# A nanobody against the IrrE N-terminal-like domain: edits at a methionine-centred site

An exposed methionine is the most distinctive feature of this site. It lies on a helix of the target, the IrrE N-terminal-like domain-containing protein from Gammaproteobacteria, with charged and polar side chains close by. The binder is a nanobody.

Target sequence: MIYIEGGTKTQRALSKELYYFCSQELAIKKQIDIDLKIQDIENAQAWTDHEGEGKFYIDIEKDLSSDQFITAFCHEMIHVIQHLRDKPISEKEAYQMESGLSEQFKLLNKN

Starting nanobody: EVQLVESGGGLVQAGGSLRLSCVASGITISGNYMAWYRQPPGNERDWVATILRSITAYADSVKGRFTVSRDNAKNTLYLQMNSLEPEDTATYYCWDNLDAIWGQGTLVTVSS

Predicted starting complex, target first:
């Protein structure tokens, strides 16, 4: 389940669609909870923190274009799956995967 | 029982090539999020390559030299490694997202 605080109406709608899309593509079948805050953040466009037991906190910078927002969300969901599967955390993997995921999302949502 | 079995490792000279295989049983790998990792001697596992559906991604150190692919009919993930360097020496592991499992690894040794 995703709880969204802040952001524009468009960003909040994108977040719900992206959550569903990433959950399907990454095969997240067990119950997880994400608290997303769309706000001004310093020194990053986004970050993810795992509290444990499938609870995640994600912050995403609010002053992003829709394309940048989609990309940042996909990037952080790679970190969610890395934590959820107890695999080594890799920023390199997240950066290299974000473009492919974001392009796939945009293709499916533009018909 | 879900199992991943890597093979194809061995000793090769710098500049050589190897093709690693990861045969899956107990699961169907078609479209799945899968990855290759490697563990150099005395170091932690490091990400090498990922495949998800048709999306592929590579660590900068192997980009252009390594290619990840899969054969759905054989339920097998591949890593084609070309232009091997001594720094590529490691035990290579296959990983599957669905069951969060690792193979036992296959050792690649690249001599100068």
């Amino acid at each position: 389940m995703i709880y969204i605080e802040g952001g524009t109406k468009t960003q909040r709608a994108l977040s719900k669609e992206l959550y569903y899309f990433c959950s399907q593509e990454l095969a997240i079948k067990k119950q997880i909870d994400i608290d997303l805050k769309i706000q001004d953040i310093e020194n990053a466009q986004a970050w993810t923190d795992h509290e444990g037991e499938g609870k995640f906190y994600i912050d995403i910078e609010k002053d992003l274009s829709s394309d940048q927002f989609i990309t940042a969300f996909c990037h952080e969901m790679i970190h969610v799956i890395q934590h959820l599967r107890d695999k080594p955390i890799s920023e390199k993997e997240a950066y290299q995967m974000e473009s492919g995921l974001s392009e796939q999302f945009k293709l499916l949502n533009k018909n | 029982e879900v199992q991943l079995v890597e093979s194809g490792g061995g000793l090769v000279q710098a500049g050589g090539s190897l093709r690693l295989s990861c045969v899956a049983s107990g699961i169907t790998i078609s479209g799945n999020y899968m990855a290759w990792y490697r563990q150099p001697p005395g170091n932690e596992r490091d990400w090498v390559a990922t495949i998800l559906r048709s999306i592929t991604a590579y660590a900068d150190s192997v980009k252009g030299r390594f290619t990840v692919s899969r054969d759905n009919a054989k339920n097998t993930l591949y890593l084609q490694m070309n232009s091997l360097e001594p720094e590529d020496t490691a035990t290579y592991y296959c990983w599957d997202n669905l069951d969060a499992i690792w193979g036992q690894g296959t050792l690649v040794t690249v001599s100068s």

Residues are numbered sequentially along each chain as shown, not by an antibody scheme. The methionine is the target's Met97. In the starting model, the binder's CDR2 covered it with Thr50, Leu52, Ile55 and Ala57. CDR1 and CDR3 reached the target's Leu26, Ile81, Arg85 and Lys87.

Structures and outcomes alike were computed, not measured: each variant was judged by how a structure prediction model rated its interface against that of the best design so far, the reference. Only a variant that improved on the reference replaced it.

## Tyrosine 58 to glycine, with asparagine 97 to glycine

Tyr58, in CDR2, only grazed the target's Gln96. Asn97, in CDR3, did far more: its side chain hydrogen-bonded to the backbone of Leu26 and to Arg85, its backbone also bonded to Arg85, and it lay against Ile81. Against the target, the double variant was predicted to perform far worse than the reference, so neither edit was kept. The model gave no reliable placement, so new contacts cannot be read. Glycine has no side chain to replace asparagine's hydrogen bonds, which probably mattered, though the edits were not separated.

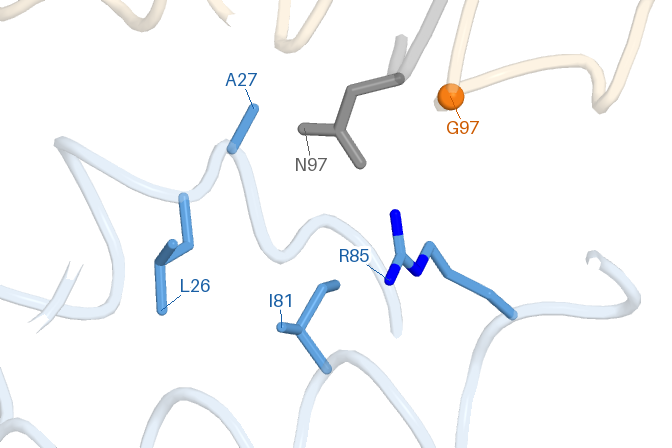
Close-up of asparagine 97 to glycine, old side chain gray and new residue orange, with the target's Leu26, Ala27, Ile81 and Arg85 in blue. Here and below, any dashes link polar atoms that lie close in one sampled model; a bond that most other predictions lack is treated as absent in the text.

## Leucine 52 to glycine

Leu52, in CDR2, rested against the target's Met97. With glycine in its place, the binder was predicted to underperform the reference, and leucine stayed. Gly52 came only marginally near Glu25. The neighbouring Arg53 and Ser54 gained hydrogen bonds to Glu25 through their backbones, while Tyr33 lost its bond to Lys87. The likely cost was the loss of leucine's greasy side chain beside the methionine.

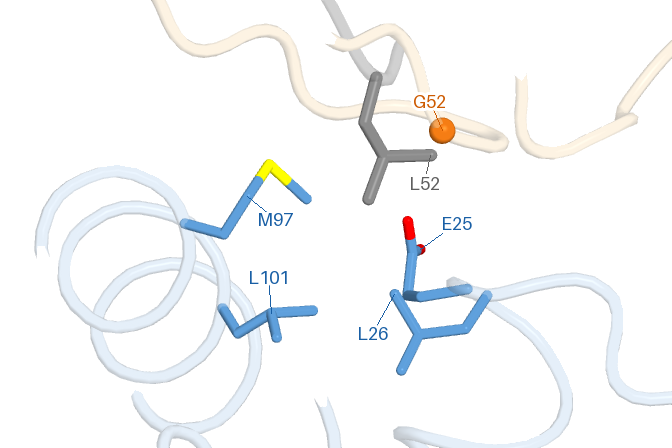
Close-up of leucine 52 to glycine, with the target's Glu25, Leu26, Met97 and Leu101.

## Isoleucine 55 to tryptophan, with tyrosine 58 to arginine

Ile55, in CDR2, nestled against the target's Met97, Gly100 and Leu101. Tyr58 still made only slight contact with Gln96. It seems that the double variant binds the target more strongly than the reference, by prediction, and it became the new reference with both edits. Trp55 kept its predecessor's contacts, extended to Gln104 and hydrogen-bonded to Glu25, whereas Arg58 touched no more than tyrosine had. Tryptophan's larger aromatic surface is a plausible source of the gain, but the pair was never split.

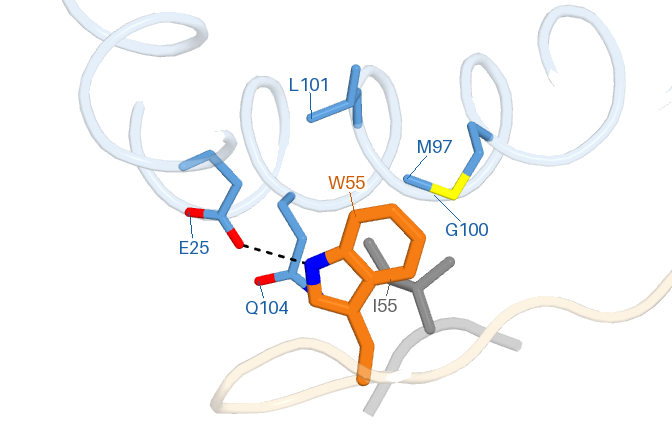
Close-up of isoleucine 55 to tryptophan, with the target's Glu25, Met97, Gly100, Leu101 and Gln104.

## Leucine 52 to tyrosine

In the new reference, Leu52 touched the target's Glu25 as well as Met97. Against the target, the tyrosine variant was predicted to perform far worse than the reference, and the edit was dropped. Yet Tyr52 made more contacts: a hydrogen bond to Glu25 and packing against Met97, Gly100, Leu101 and Gln104. Trp55 lost its own bond to Glu25, and Asp46 its salt bridge to Lys92. Perhaps the bulkier ring crowded Trp55, which uses the same surface; the contacts alone do not explain so large a drop.

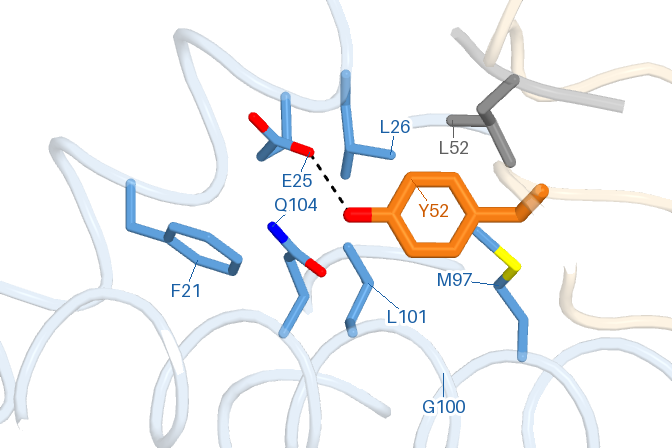
Close-up of leucine 52 to tyrosine, with the target's Phe21, Glu25, Leu26, Met97, Gly100, Leu101 and Gln104.

## Tryptophan 55 to glutamine, with leucine 98 to tryptophan

Trp55 spanned the target's Met97, Gly100, Leu101 and Gln104 and bonded to Glu25. Leu98, in CDR3, sat at the fringe near Lys29 and Arg85. With both edits in place, the binder was predicted to underperform the reference by a wide margin, and both were discarded. No trustworthy pose emerged. Glutamine lacks tryptophan's broad aromatic surface, a likely handicap, but the new tryptophan at 98 may share the blame.

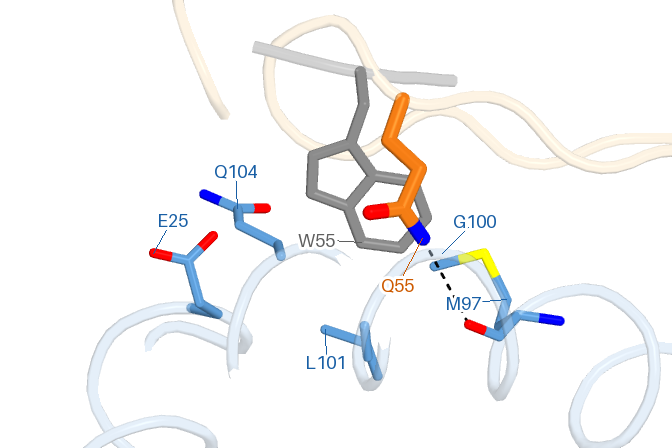
Close-up of tryptophan 55 to glutamine, with the target's Glu25, Met97, Gly100, Leu101 and Gln104.

## Tyrosine 33 to leucine, with threonine 50 to valine

Tyr33, in CDR1, lay against the target's Leu26 and Met97 and hydrogen-bonded to Lys87. Thr50, in CDR2, sat against Met97. It seems that this variant binds the target far less strongly than the reference, by prediction, so the reference stood. The model did not settle on a dependable pose. Neither new side chain can hydrogen-bond, so the link from Tyr33 to Lys87 could not be replaced in kind; which edit did more harm is unknown.

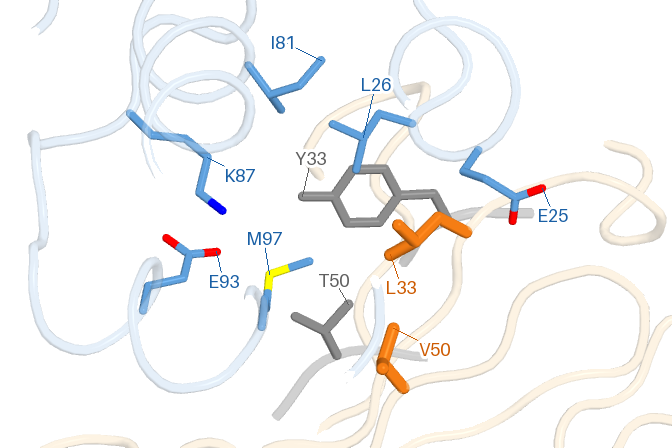
Close-up of tyrosine 33 to leucine and threonine 50 to valine, with the target's Glu25, Leu26, Ile81, Lys87, Glu93 and Met97.

## Tyrosine 33 to methionine, with tryptophan 55 to leucine

These edits replaced the same Tyr33, with its bond to the target's Lys87, and the same wide-reaching Trp55. Against the target, the double variant was predicted to perform worse than the reference, and neither edit was carried forward. Met33 kept only marginal contacts, and Leu55 touched just Met97 and Gly100. Thr50 gained a hydrogen bond to Glu93 and Arg53 a salt bridge to Glu25, evidently too little to compensate. The shared loss of aromatic surface is a reasonable explanation.

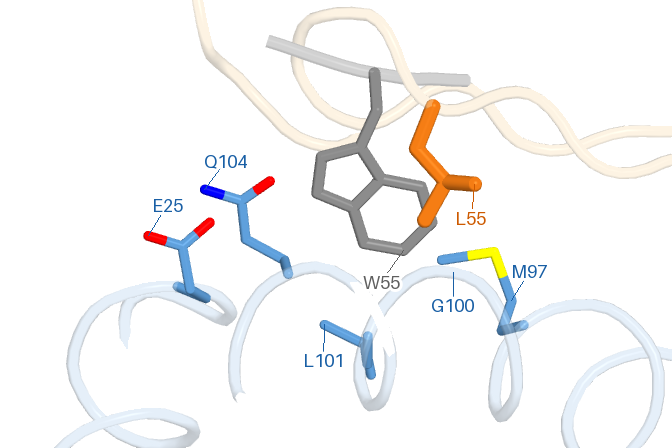
Close-up of tryptophan 55 to leucine, with the target's Glu25, Met97, Gly100, Leu101 and Gln104.

## Threonine 50 to isoleucine, with asparagine 97 to tryptophan

Thr50 touched the target's Met97. Asn97 held Arg85 through both backbone and side chain, and its side chain also reached the backbone of Leu26. With these edits in place, the binder was predicted to underperform the reference badly, and both were rejected. The new interface could not be modelled reliably. Tryptophan is much larger than asparagine and lacks its amide, so it was probably a poor substitute there, though isoleucine's share is unresolved.

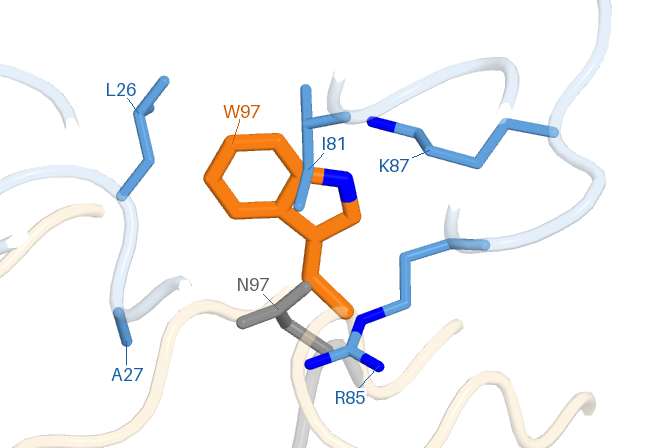
Close-up of asparagine 97 to tryptophan, the variant laid onto the earlier design's pose, with the target's Leu26, Ala27, Ile81, Arg85 and Lys87.

## Tyrosine 33 to arginine, with leucine 52 to proline

Tyr33 bonded to the target's Lys87 and lay against Leu26 and Met97; Leu52 contacted Glu25 and Met97. It seems that this variant binds the target much less strongly than the reference, by prediction, and the reference was unchanged. Again there was no dependable pose to inspect. Arginine would bring positive charge towards Lys87, a probable penalty, but the proline came with it.

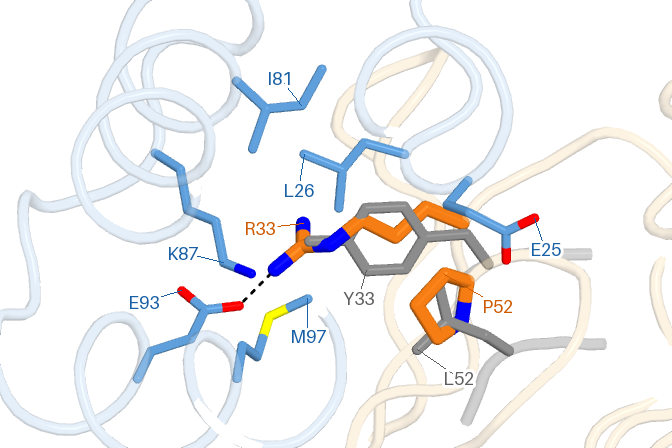
Close-up of tyrosine 33 to arginine and leucine 52 to proline, with the target's Glu25, Leu26, Ile81, Lys87, Glu93 and Met97.

## Leucine 98 to glutamate

Leu98 made only faint contact with the target's Lys29 and Arg85. Against the target, the glutamate variant was predicted to perform better than the reference, and it became the new reference. Glu98 formed a salt bridge with Lys29, while Asn97 lost its bond to the backbone of Leu26. Since this was a single edit, the gain belongs to it, and opposite charges meeting is the likely reason.

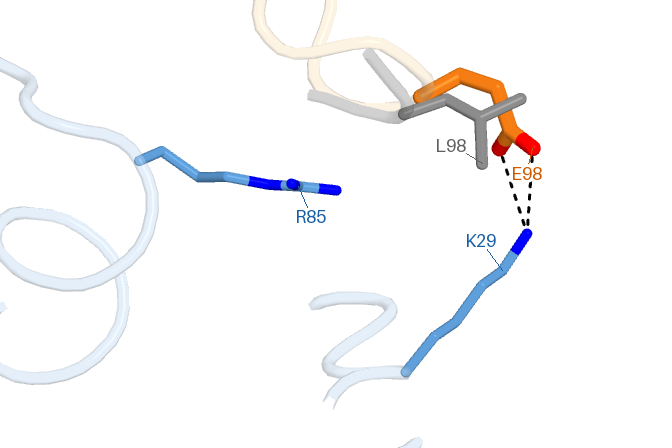
Close-up of leucine 98 to glutamate, with the target's Lys29 and Arg85.

## Leucine 52 to glycine, with asparagine 97 to threonine

Leu52 touched the target's Glu25 and Met97, and Asn97 now bonded to Arg85 alone, through backbone and side chain. With both edits in place, the binder was predicted to fall far short of the reference, and neither was retained. The pose was too uncertain to interpret. Removing leucine's side chain had already looked costly on its own in an earlier reference, so it probably contributed; threonine's part cannot be separated.

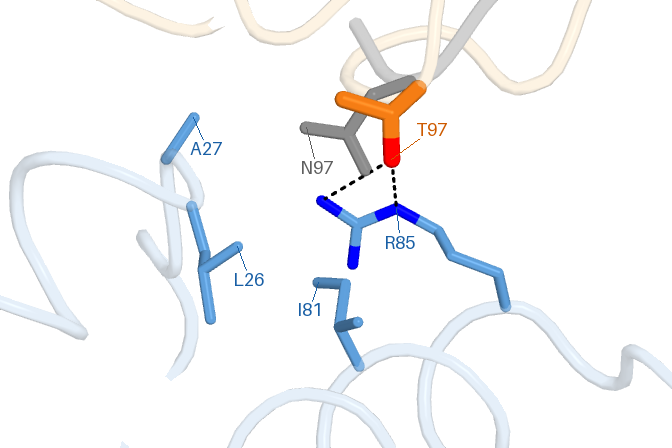
Close-up of asparagine 97 to threonine, with the target's Leu26, Ala27, Ile81 and Arg85.

## Alanine 57 to asparagine, with glutamate 98 to tryptophan

Ala57, in CDR2, sat against the target's Gln96, and Glu98 held its salt bridge to Lys29. It seems that the double variant binds the target far less strongly than the reference, by prediction, and both edits were abandoned. No reliable pose was available. Tryptophan carries no charge to pair with Lys29, which may explain part of the loss, but the larger, polar residue at 57 remains a second suspect.

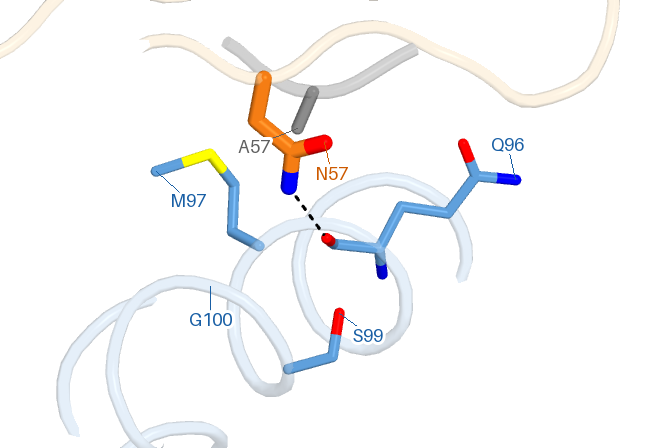
Close-up of alanine 57 to asparagine, with the target's Gln96, Met97, Ser99 and Gly100.

## Leucine 52 to tyrosine, with glutamate 98 present

The same edit was tried in the current reference, where Leu52 still touched the target's Glu25 and Met97. Against the target, the variant was predicted to perform far worse than the reference, so leucine remained. Tyr52 bonded to Glu25 and covered Met97, Gly100 and Leu101. Trp55 lost its bond to Glu25 and its contact with Leu101, and Asp46 lost its salt bridge to Lys92. Crowding of Trp55 by the larger ring again fits, though only as an inference.

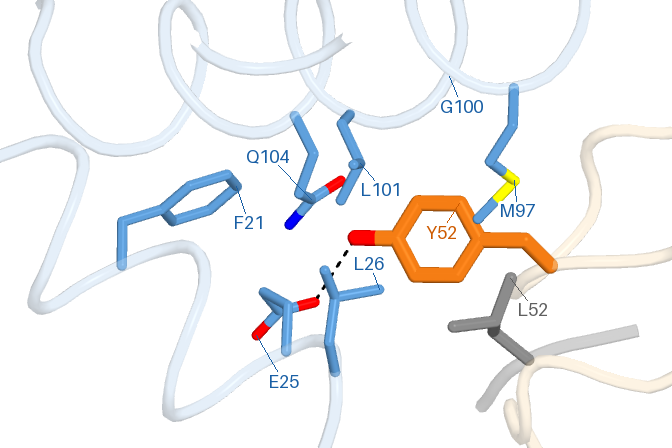
Close-up of leucine 52 to tyrosine, with the target's Phe21, Glu25, Leu26, Met97, Gly100, Leu101 and Gln104.

## Tyrosine 33 to glutamate, with arginine 58 to histidine

Tyr33 had its usual contacts with the target's Leu26, Met97 and Lys87, while Arg58 only brushed Gln96. With these edits in place, the binder was predicted to underperform the reference by a large margin, and neither was adopted. Glu33 formed salt bridges with Arg85 and Lys87 but sat close to the like-charged Glu93, and Asn97 lost both hydrogen bonds to Arg85. That repulsion may have outweighed the new salt bridges. His58 touched no more than arginine had.

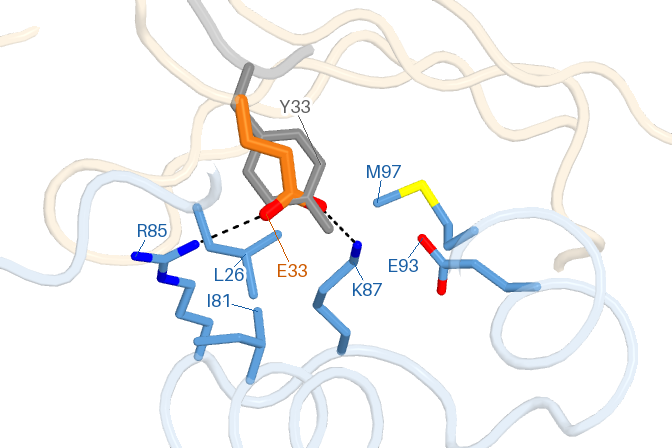
Close-up of tyrosine 33 to glutamate, with the target's Leu26, Ile81, Arg85, Lys87, Glu93 and Met97.

## Leucine 52 to proline

Here proline alone replaced Leu52, which touched the target's Glu25 and Met97. It seems that the variant binds the target far less strongly than the reference, by prediction, and leucine was kept. Pro52 still met Met97 but lost Glu25. Arg53 picked up a salt bridge to Glu25, and Asn97 regained its bond to the backbone of Leu26, while Tyr33 lost its bond to Lys87. Proline's rigid ring may have disturbed the loop.

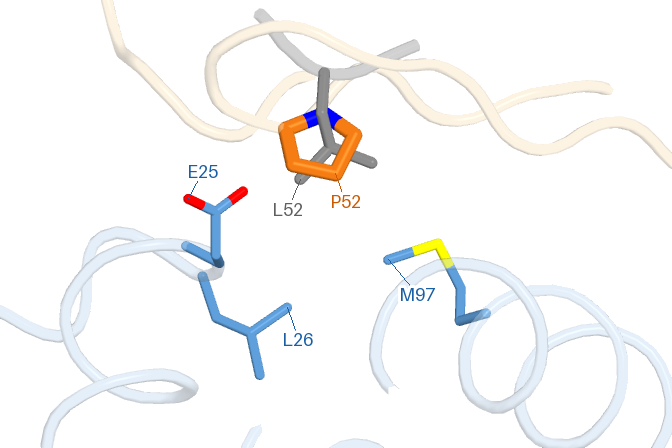
Close-up of leucine 52 to proline, with the target's Glu25, Leu26 and Met97.

## Alanine 100 to serine

Ala100, in CDR3, sat against the target's Arg85. Against the target, the serine variant was predicted to perform on par with the reference, which therefore stayed in place. Ser100 kept that contact and added a side-chain hydrogen bond to the backbone of Arg85; Asn97 also regained its bond to the backbone of Leu26. The cost of burying a polar hydroxyl may have cancelled the benefit.

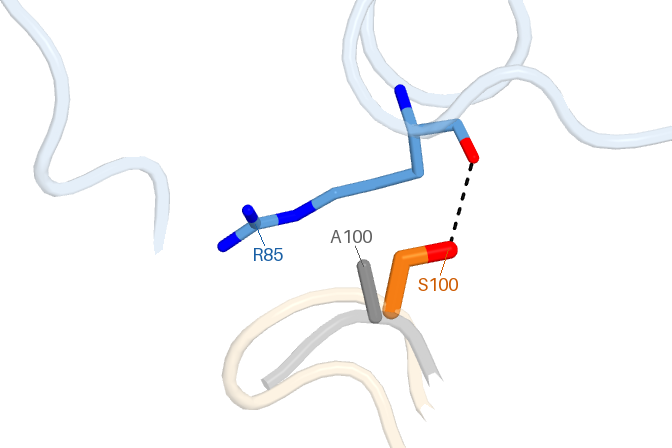
Close-up of alanine 100 to serine, with the target's Arg85.

## The final design

The best design carried tryptophan 55, arginine 58 and glutamate 98, and was predicted to bind better than the starting nanobody.

Final nanobody: EVQLVESGGGLVQAGGSLRLSCVASGITISGNYMAWYRQPPGNERDWVATILRSWTARADSVKGRFTVSRDNAKNTLYLQMNSLEPEDTATYYCWDNEDAIWGQGTLVTVSS

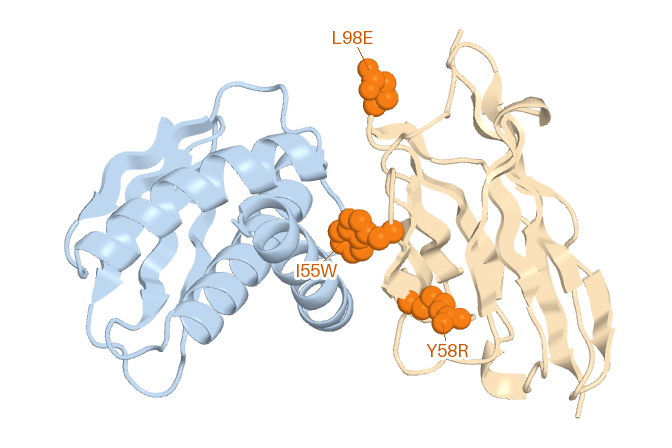
The whole final complex, target pale blue and binder pale orange, with the side chains that differ from the start as orange spheres.

## What this target wants from a binder

The predictions favor a greasy, well-fitted CDR2 over the target's Met97. Position 52 wants leucine: glycine, tyrosine and proline each lost when tried alone. Position 55 appears to want a broad aromatic that can also reach Glu25 and Gln104. Tryptophan arrived in a winning pair, and glutamine and leucine each fell in losing pairs, so the case is good but not isolated.

Around that core, the predictions favor side chains with specific polar partners. Tyrosine at 33 combines an aromatic face with a hydrogen bond to Lys87; leucine, methionine, arginine and glutamate all failed there, always alongside another edit. Asparagine at 97 serves Arg85, and glycine, tryptophan and threonine failed under the same caveat. At 98, a negative charge facing Lys29 has the clearest support.

Threonine 50 and alanine 57 are best left alone for now, since their replacements failed only in pairs. Position 58 hardly touches the target, so arginine's value there is unproven, and position 100 tolerates alanine or serine. Above all, avoid bulk at 52, and do not count contacts as proof: tyrosine there made more of them and was still predicted to be far worse.